# Tuning a nanobody against a fungal PB1 domain-containing protein

The starting design is a 119-residue nanobody aimed at a PB1 domain-containing protein from Physalacriaceae. All structures and binding effects here come from computer prediction, with no laboratory testing behind them.

Target: MSTDTDTTATSTSTTDAPKPKYIIAFKGVKRVFLQWPDVADYDALFITLNQHFPEIKPEYKDSYAIQTNDLDICGGIYVDIPRELWGNMGAQISRIRIMDKRESFFVVVLLGLKFYQILMNIEY

Starting nanobody: QVQLVESGGGLVQAGGSLRLSCAASGSISSIIGMGWYRQAPGKQRELVAAIYHSGITNYADSVKGRFTISRDNAKNTVYLQMNSLKPGDTAVYYCNLKLLRGGLRAEYWGQGTQVTVSS

Co-folded model of the target and the binder:
């Protein structure tokens, strides 16, 4: 009998759980930890993302999709998180991918031009 | 329960300065952002300045270089120093508080304080 009286005093607060939450954000191969309170506002997210990914300009945030696969309903597939849902859904996930919508479009256009060029050569 | 008390508004001549204050009281949990929005008659409410949990700030382009937002975390109070005021800054200024409560985002607004800039 010796040591048992301290546990109730130190951990019984039922106010906000102060445990820090991190989200891994990535674009391509680069990954960074973000603290959830720092990015829980959608505008703060993009200002913070710009500090780590300089190509992500906050004034062009609509050119990017924020995606996650970290919910069971995603089925392992990355799904867009709309701006309106960020504050609630971000609280439930630990991983986001930043997709540049313009890069996806640009790659498709370049592949299409390459196939067209090949077809023109073959036809001759 | 959360209350926001704004102060520091009023009438000022163009080129003058005002300092707004907003104190949050009540059940304050994890604050993720505080700031000001403004609304002129017949216009939509627009962001003026915000300061976020990390200390990162966000300003409307129309006020950059003239307005400065700051905070006192011990008092849950945010300040807006407004310099070089123009008649176009005339509006009701509303304090805004965003916080996490049980992991969910909640948002609160003050009643507003009138700022009038005379030419």
């Amino acid at each position: 009998m010796s040591t048992d009286t301290d546990t109730t005093a130190t951990s019984t607060s039922t106010t906000d759980a102060p445990k820090p939450k991190y989200i891994i954000a990535f674009k391509g191969v680069k990954r960074v930890f973000l603290q959830w309170p720092d990015v829980a506002d959608y505008d703060a997210l993009f200002i913070t993302l710009n500090q780590h990914f300089p190509e992500i300009k906050p004034e062009y945030k609509d050119s990017y999709a924020i995606q996650t696969n970290d919910l069971d309903i995603c089925g392992g597939i990355y799904v867009d998180i709309p701006r309106e849902l960020w504050g609630n859904m971000g609280a439930q996930i630990s991983r986001i991918r930043i997709m540049d919508k313009r890069e996806s479009f640009f790659v498709v256009v370049l592949l299409g031009l390459k196939f067209y060029q090949i077809l023109m050569n073959i036809e001759y | 329960q959360v209350q926001l008390v704004e102060s520091g508004g009023g009438l000022v001549q163009a080129g003058g300065s005002l300092r707004l204050s907003c104190a949050a009281s009540g059940s304050i949990s994890s604050i993720i952002g505080m700031g000001w929005y403004r609304q002129a008659p017949g216009k939509q409410r627009e962001l003026v300045a915000a300061i976020y949990h990390s200390g990162i700030t966000n300003y409307a382009d129309s006020v950059k270089g003239r307005f400065t937002i700051s905070r006192d975390n011990a008092k849950n109070t945010v300040y807006l120093q407004m310099n070089s005021l123009k008649p176009g800054d005339t509006a009701v200024y509303y304090c805004n508080l965003k916080l996490l409560r049980g992991g969910l985002r909640a948002e609160y607004w003050g009643q507003g304080t009138q700022v009038t800039v005379s030419s």

Numbering runs sequentially along each chain, without an antibody scheme, and substitutions are always in the nanobody.

The nanobody sits on a mostly helical surface. Its CDR2 supplies much of the contact: Tyr52 lies against target Asp41 and Ala44, His53 rests on Pro37 and hydrogen-bonds to Asp38, Ser54 also meets Asp38, Ile56 covers Ile47 and Thr48, and Asn58 touches Ile47. In CDR1, Ile32 contacts target Ala40. In CDR3, Lys98 forms a salt bridge with target Asp41, while Leu104 leans on Asn88.

## 1. Arg105Pro

Arg105Pro is predicted to strengthen binding to the target. This CDR3 arginine only grazes target Ala40, Asp41, Gly87 and Asn88, whereas proline settles against Trp36 and Gly87. Nanobody Leu100 also gains contact with target Pro37, and the Gly103 backbone hydrogen-bonds to target Trp36. Proline restricts backbone motion, so it may hold the loop in a shape that fits. This variant becomes the parent sequence, the basis for subsequent comparisons.

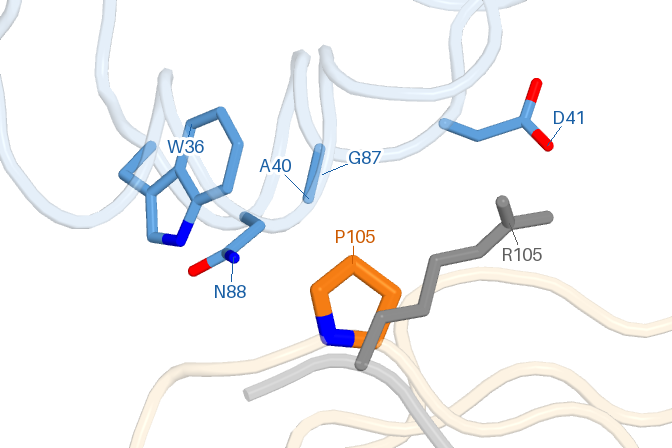
Arg105Pro near Trp36, Gly87 and Asn88, with the old side chain gray, the new one orange and target residues blue. Each close-up shows one of several predicted models, with close polar atoms joined by dashes; only those that persist from model to model count as bonds in the text.

## 2. Leu100Ile

The Leu100Ile mutation severely compromises predicted affinity. Leucine at this CDR3 position touches target Trp36 and Pro37, but isoleucine keeps only Pro37. The Gly103 hydrogen bond disappears, as does a contact that nanobody Ile32 makes with target Pro37 in the parent sequence. The two side chains are isomers, which suggests that shape matters here beyond hydrophobicity. Leu100 stays.

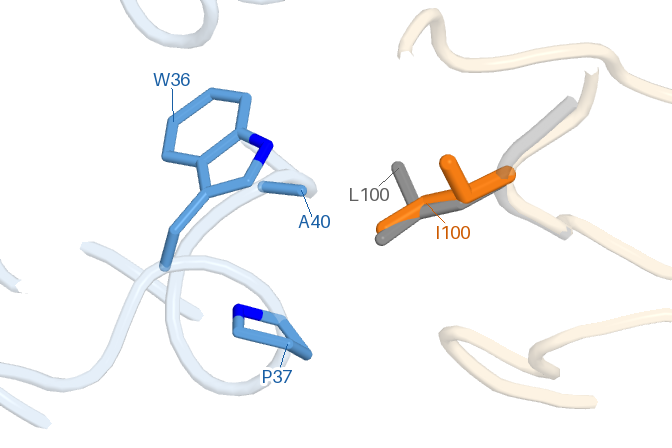
Leu100Ile beside target Trp36, Pro37 and Ala40.

## 3. Asn58Asp and Leu100Gln

As far as modelled binding goes, Asn58Asp with Leu100Gln is highly detrimental. No reliable placement emerges, so the new contacts are unknown. The pair puts a charge where Asn58 meets target Ile47 and a polar amide where Leu100 meets target Trp36 and Pro37. Either could suit those nonpolar partners poorly, and neither is kept.

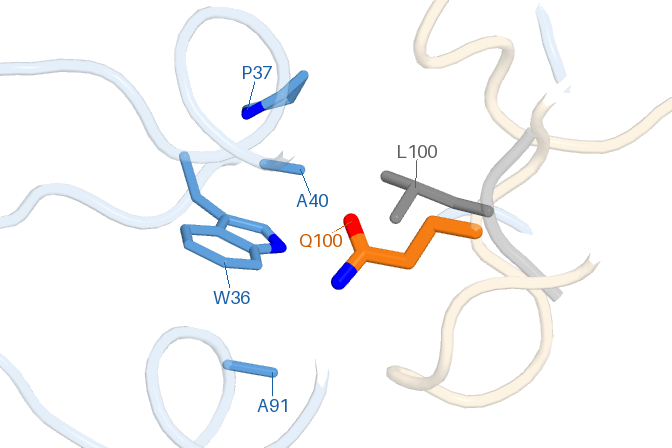
Leu100Gln with target Trp36, Pro37, Ala40 and Ala91.

## 4. His53Tyr and Ser54Asp

Together, His53Tyr and Ser54Asp are predicted to weaken binding greatly. The complex has no dependable geometry. Both original CDR2 residues contact target Asp38, so a larger ring could disrupt the histidine's hydrogen bond, while the added aspartate could repel the target's acid. Their effects cannot be separated, and the parent sequence stands.

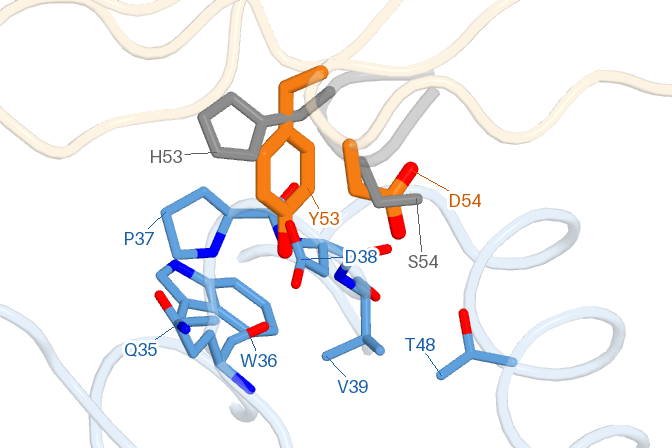
His53Tyr and Ser54Asp overlaid on the parent pose, near target Pro37 and Asp38.

## 5. Ile56Ser

The Ile56Ser mutation lowers expected affinity. Isoleucine makes a hydrophobic contact with target Ile47, while the small, polar serine only brushes Gln51. The nanobody shifts: its Ile32 trades target Pro37 for Asp41, and its Ser54 leaves target Asp38. Ile56 probably helps seat CDR2, and it is retained.

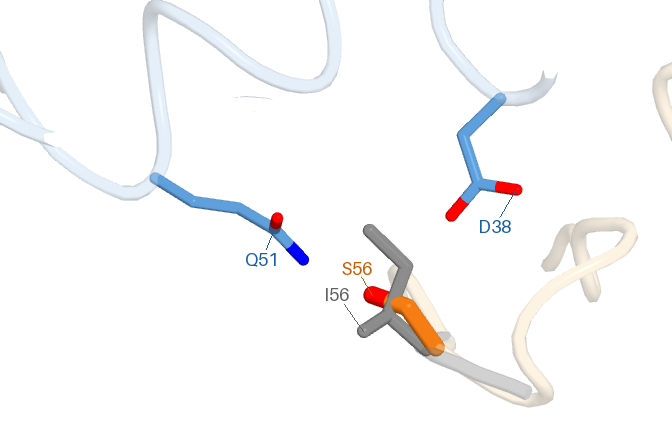
Ile56Ser near target Asp38 and Gln51, with the old nanobody overlaid on the new pose.

## 6. Leu100Tyr

For predicted binding, Leu100Tyr is a major setback. The variant cannot be positioned with confidence. Tyrosine may be too bulky for the space leucine fills against target Trp36 and Pro37. Taken with the isoleucine result, this points to a close steric fit, and leucine remains.

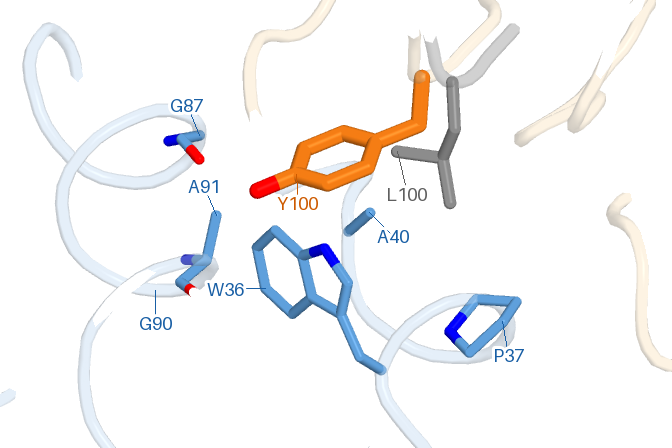
Leu100Tyr overlaid on the parent pose, near target Trp36, Pro37 and Ala40.

## 7. Ser54Asp and Gly103Ala

Ser54Asp plus Gly103Ala sharply weakens computed binding. The binding mode is unresolved, leaving the fate of the backbone hydrogen bond from position 103 to target Trp36 unknown. Both variants carrying Asp54 fare badly, consistent with repulsion from target Asp38, although neither tests it alone. The pair is dropped.

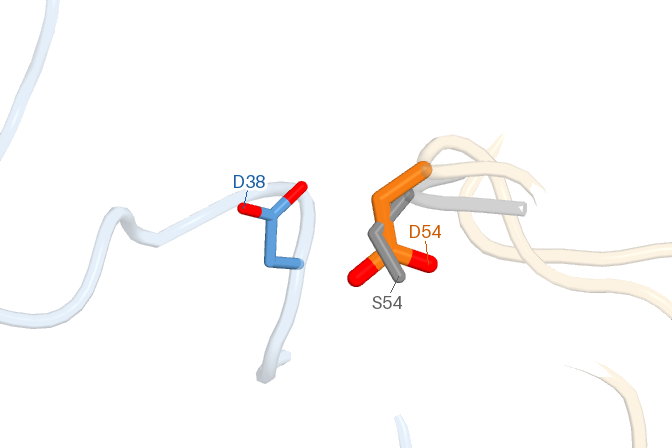
Ser54Asp overlaid on the parent pose beside target Asp38.

## 8. Tyr52Asn

The Tyr52Asn mutation is expected to cost a great deal of affinity. No trustworthy arrangement is found. Tyrosine lays a broad ring across target Asp41 and Ala44, and the much smaller asparagine probably cannot cover that surface. The parent sequence keeps Tyr52.

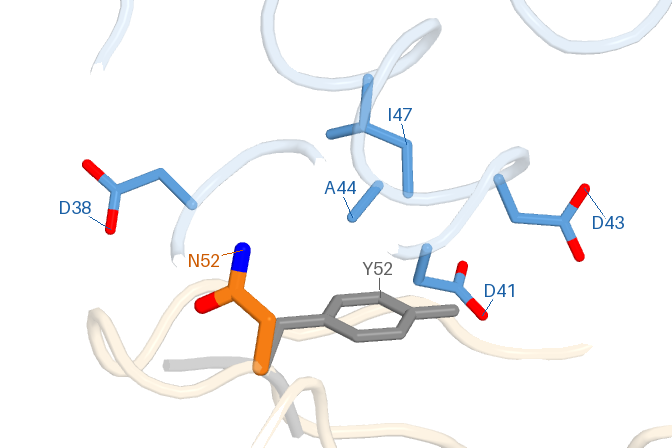
Tyr52Asn overlaid on the parent pose, near target Asp41, Ala44 and Ile47.

## 9. Gly103Ala and Leu104Asp

In terms of predicted binding, Gly103Ala with Leu104Asp is detrimental. Ala103 preserves the backbone hydrogen bond to target Trp36, so that bond does not require glycine. Asp104 gives up leucine's contact with target Asn88 and hardly reaches Ala91. Nanobody Ile32 and Ser54 also lose target Pro37 and Asp38, respectively. Replacing leucine with a short acid is the likelier cause, though it is not isolated. Neither substitution carries forward.

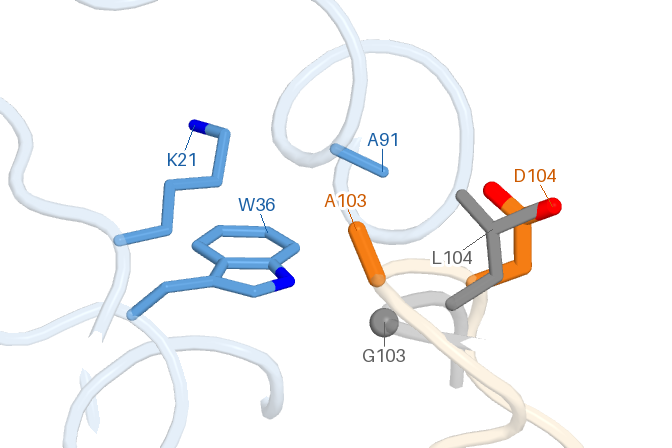
Gly103Ala and Leu104Asp near target Lys21, Trp36 and Ala91, with the old nanobody overlaid on the new pose.

## 10. His53Trp and Lys98Tyr

His53Trp combined with Lys98Tyr is predicted to weaken binding drastically. The nanobody's position is uncertain. Tyrosine cannot reproduce lysine's salt bridge to target Asp41, and tryptophan may crowd the histidine's site at target Pro37 and Asp38. Either could account for the result, and both are discarded.

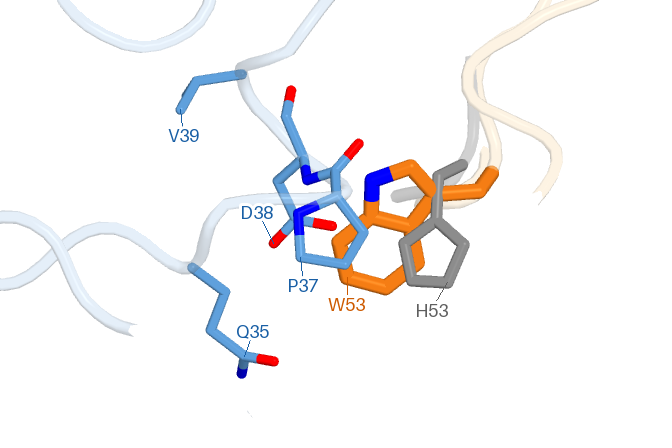
His53Trp overlaid on the parent pose, near target Pro37 and Asp38.

## 11. Ser54Tyr

The Ser54Tyr mutation badly compromises modelled affinity. Serine fits against target Asp38, whereas tyrosine merely skims Gln35 and Asp38. Neighbouring His53 loses both its hydrogen bond to target Asp38 and its contact with Pro37, which nanobody Ile32 also leaves. The large ring seems to dislodge this part of CDR2, so Ser54 stays.

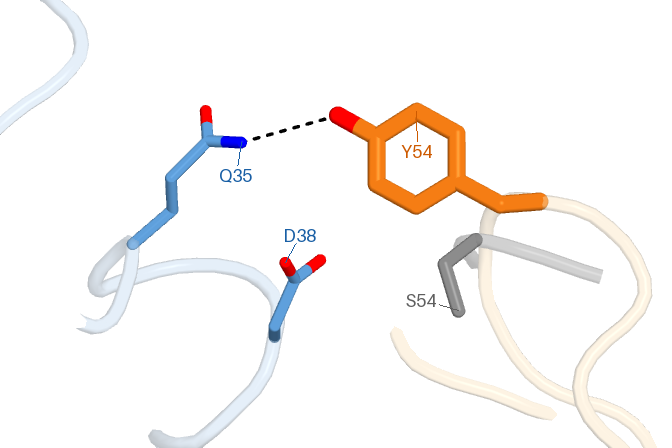
Ser54Tyr near target Gln35 and Asp38, with the old nanobody overlaid on the new pose.

## 12. Lys98Asp and Leu100Gly

Where predicted binding is concerned, Lys98Asp with Leu100Gly is very damaging. No convincing complex results. One substitution reverses the charge facing target Asp41, and the other removes the side chain lying against target Trp36 and Pro37. Their separate contributions are unknown, and the parent sequence is unchanged.

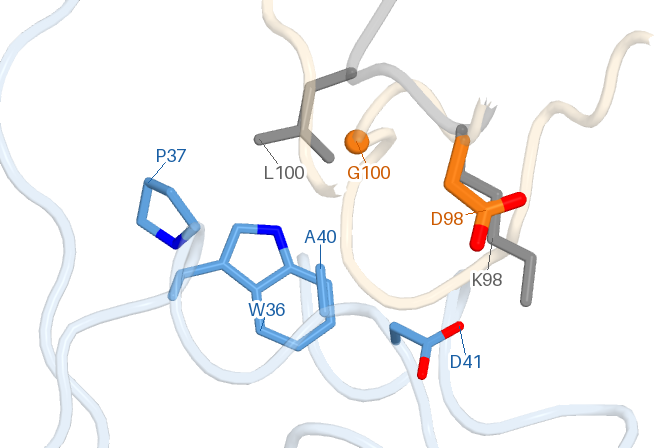
Lys98Asp and Leu100Gly overlaid on the parent pose, near target Trp36, Pro37 and Asp41.

## 13. Asn58Phe

Asn58Phe is predicted to weaken binding. Phenylalanine keeps asparagine's contact with target Ile47 and adds Pro58 and Glu59, while nanobody Tyr37 gains a hydrogen bond to target Asp43. However, nanobody Tyr52 moves from target Asp41 to Ile47, Ile32 moves from target Pro37 to Asp41, and His53 also loses Pro37. The new contacts apparently do not make up for those lost, and Asn58 is kept.

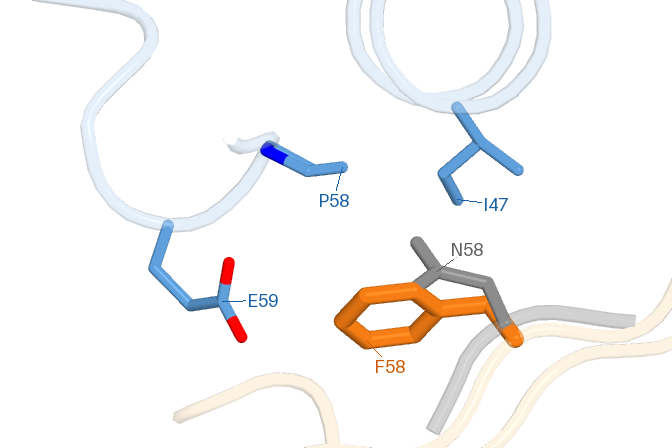
Asn58Phe near target Ile47, Pro58 and Glu59, with the old nanobody overlaid on the new pose.

## 14. Ser30Glu

The Ser30Glu mutation boosts predicted affinity. This CDR1 serine has no consistent target contact, while the longer glutamate reaches target Pro37. No salt bridge appears, so the benefit may come from its methylene groups resting on the proline ring. This variant becomes the parent sequence.

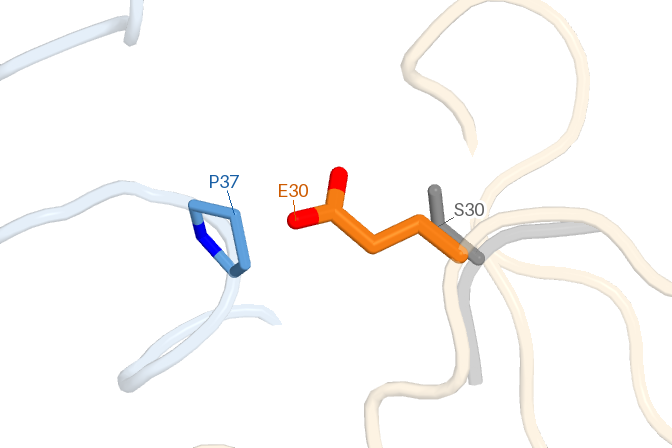
Ser30Glu beside target Pro37.

## 15. Leu104Ile and Pro105Arg

For expected binding, Leu104Ile with Pro105Arg is unfavorable. Position 104 touches target Gly87 and Asn88 lightly either way, losing only a faint contact with Ala91, and position 105 still meets target Gly87. These small differences do not explain the result. Losing proline's rigidity would fit the first variant, but Leu104Ile may contribute too. Both are set aside.

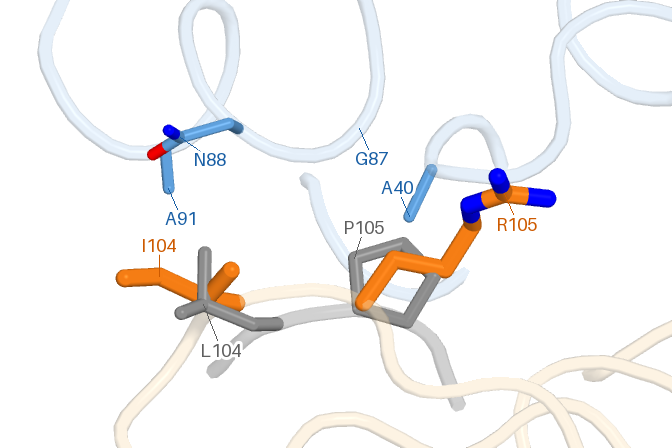
Leu104Ile and Pro105Arg near target Gly87, Asn88 and Ala91.

## 16. Ile32Val and Gly103Leu

Ile32Val together with Gly103Leu strengthens predicted binding. Valine keeps target Ala40 and exchanges Pro37 for Asp41. Leu103 preserves the backbone hydrogen bond to target Trp36 and adds side-chain contact with Lys21, Trp36 and Ala91. Covering that surface is a plausible source of the gain, but neither substitution is tested alone. Both are kept.

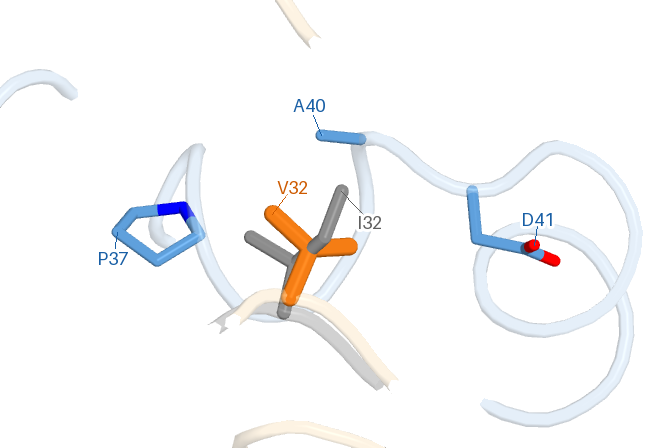
Ile32Val with target Pro37, Ala40 and Asp41.

## What this target wants from a binder

The best design carries Ser30Glu, Ile32Val, Gly103Leu and Arg105Pro. It is predicted to bind far better than the starting nanobody, with a confidently modelled interface.

Final nanobody: QVQLVESGGGLVQAGGSLRLSCAASGSISEIVGMGWYRQAPGKQRELVAAIYHSGITNYADSVKGRFTISRDNAKNTVYLQMNSLKPGDTAVYYCNLKLLRGLLPAEYWGQGTQVTVSS

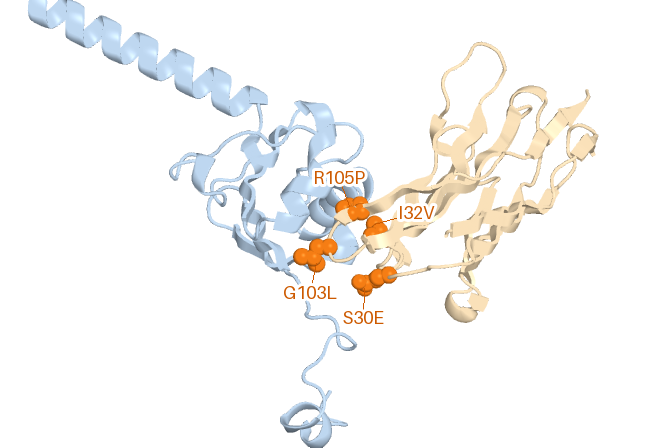
The final complex, with the target pale blue, the nanobody pale orange and side chains that differ from the start as orange spheres.

The predictions favor close, largely nonpolar coverage of target Trp36 and Pro37. In CDR3, that means leucine at 100, proline at 105 and leucine at 103, whose backbone hydrogen-bonds to Trp36. In CDR1, they favor Glu30 reaching target Pro37, with Val32 supported only alongside Leu103.

Around the target's acidic Asp38 and Asp41, they favor small Ser54 and aromatic Tyr52. His53 and Lys98 supply a hydrogen bond and a salt bridge there, though both are only ever replaced in combination. Hydrophobic Ile56 and modestly sized Asn58 suit target Ile47, and Leu104 stays against target Asn88.

The predictions argue against reshaping Leu100, shrinking Tyr52 or Ile56, and placing large rings at 54 or 58. With less certainty, they also disfavor acids at 54 or 98, which face the target's aspartates. Added contact appears to help when the existing hold around target Trp36, Pro37 and Asp38 survives.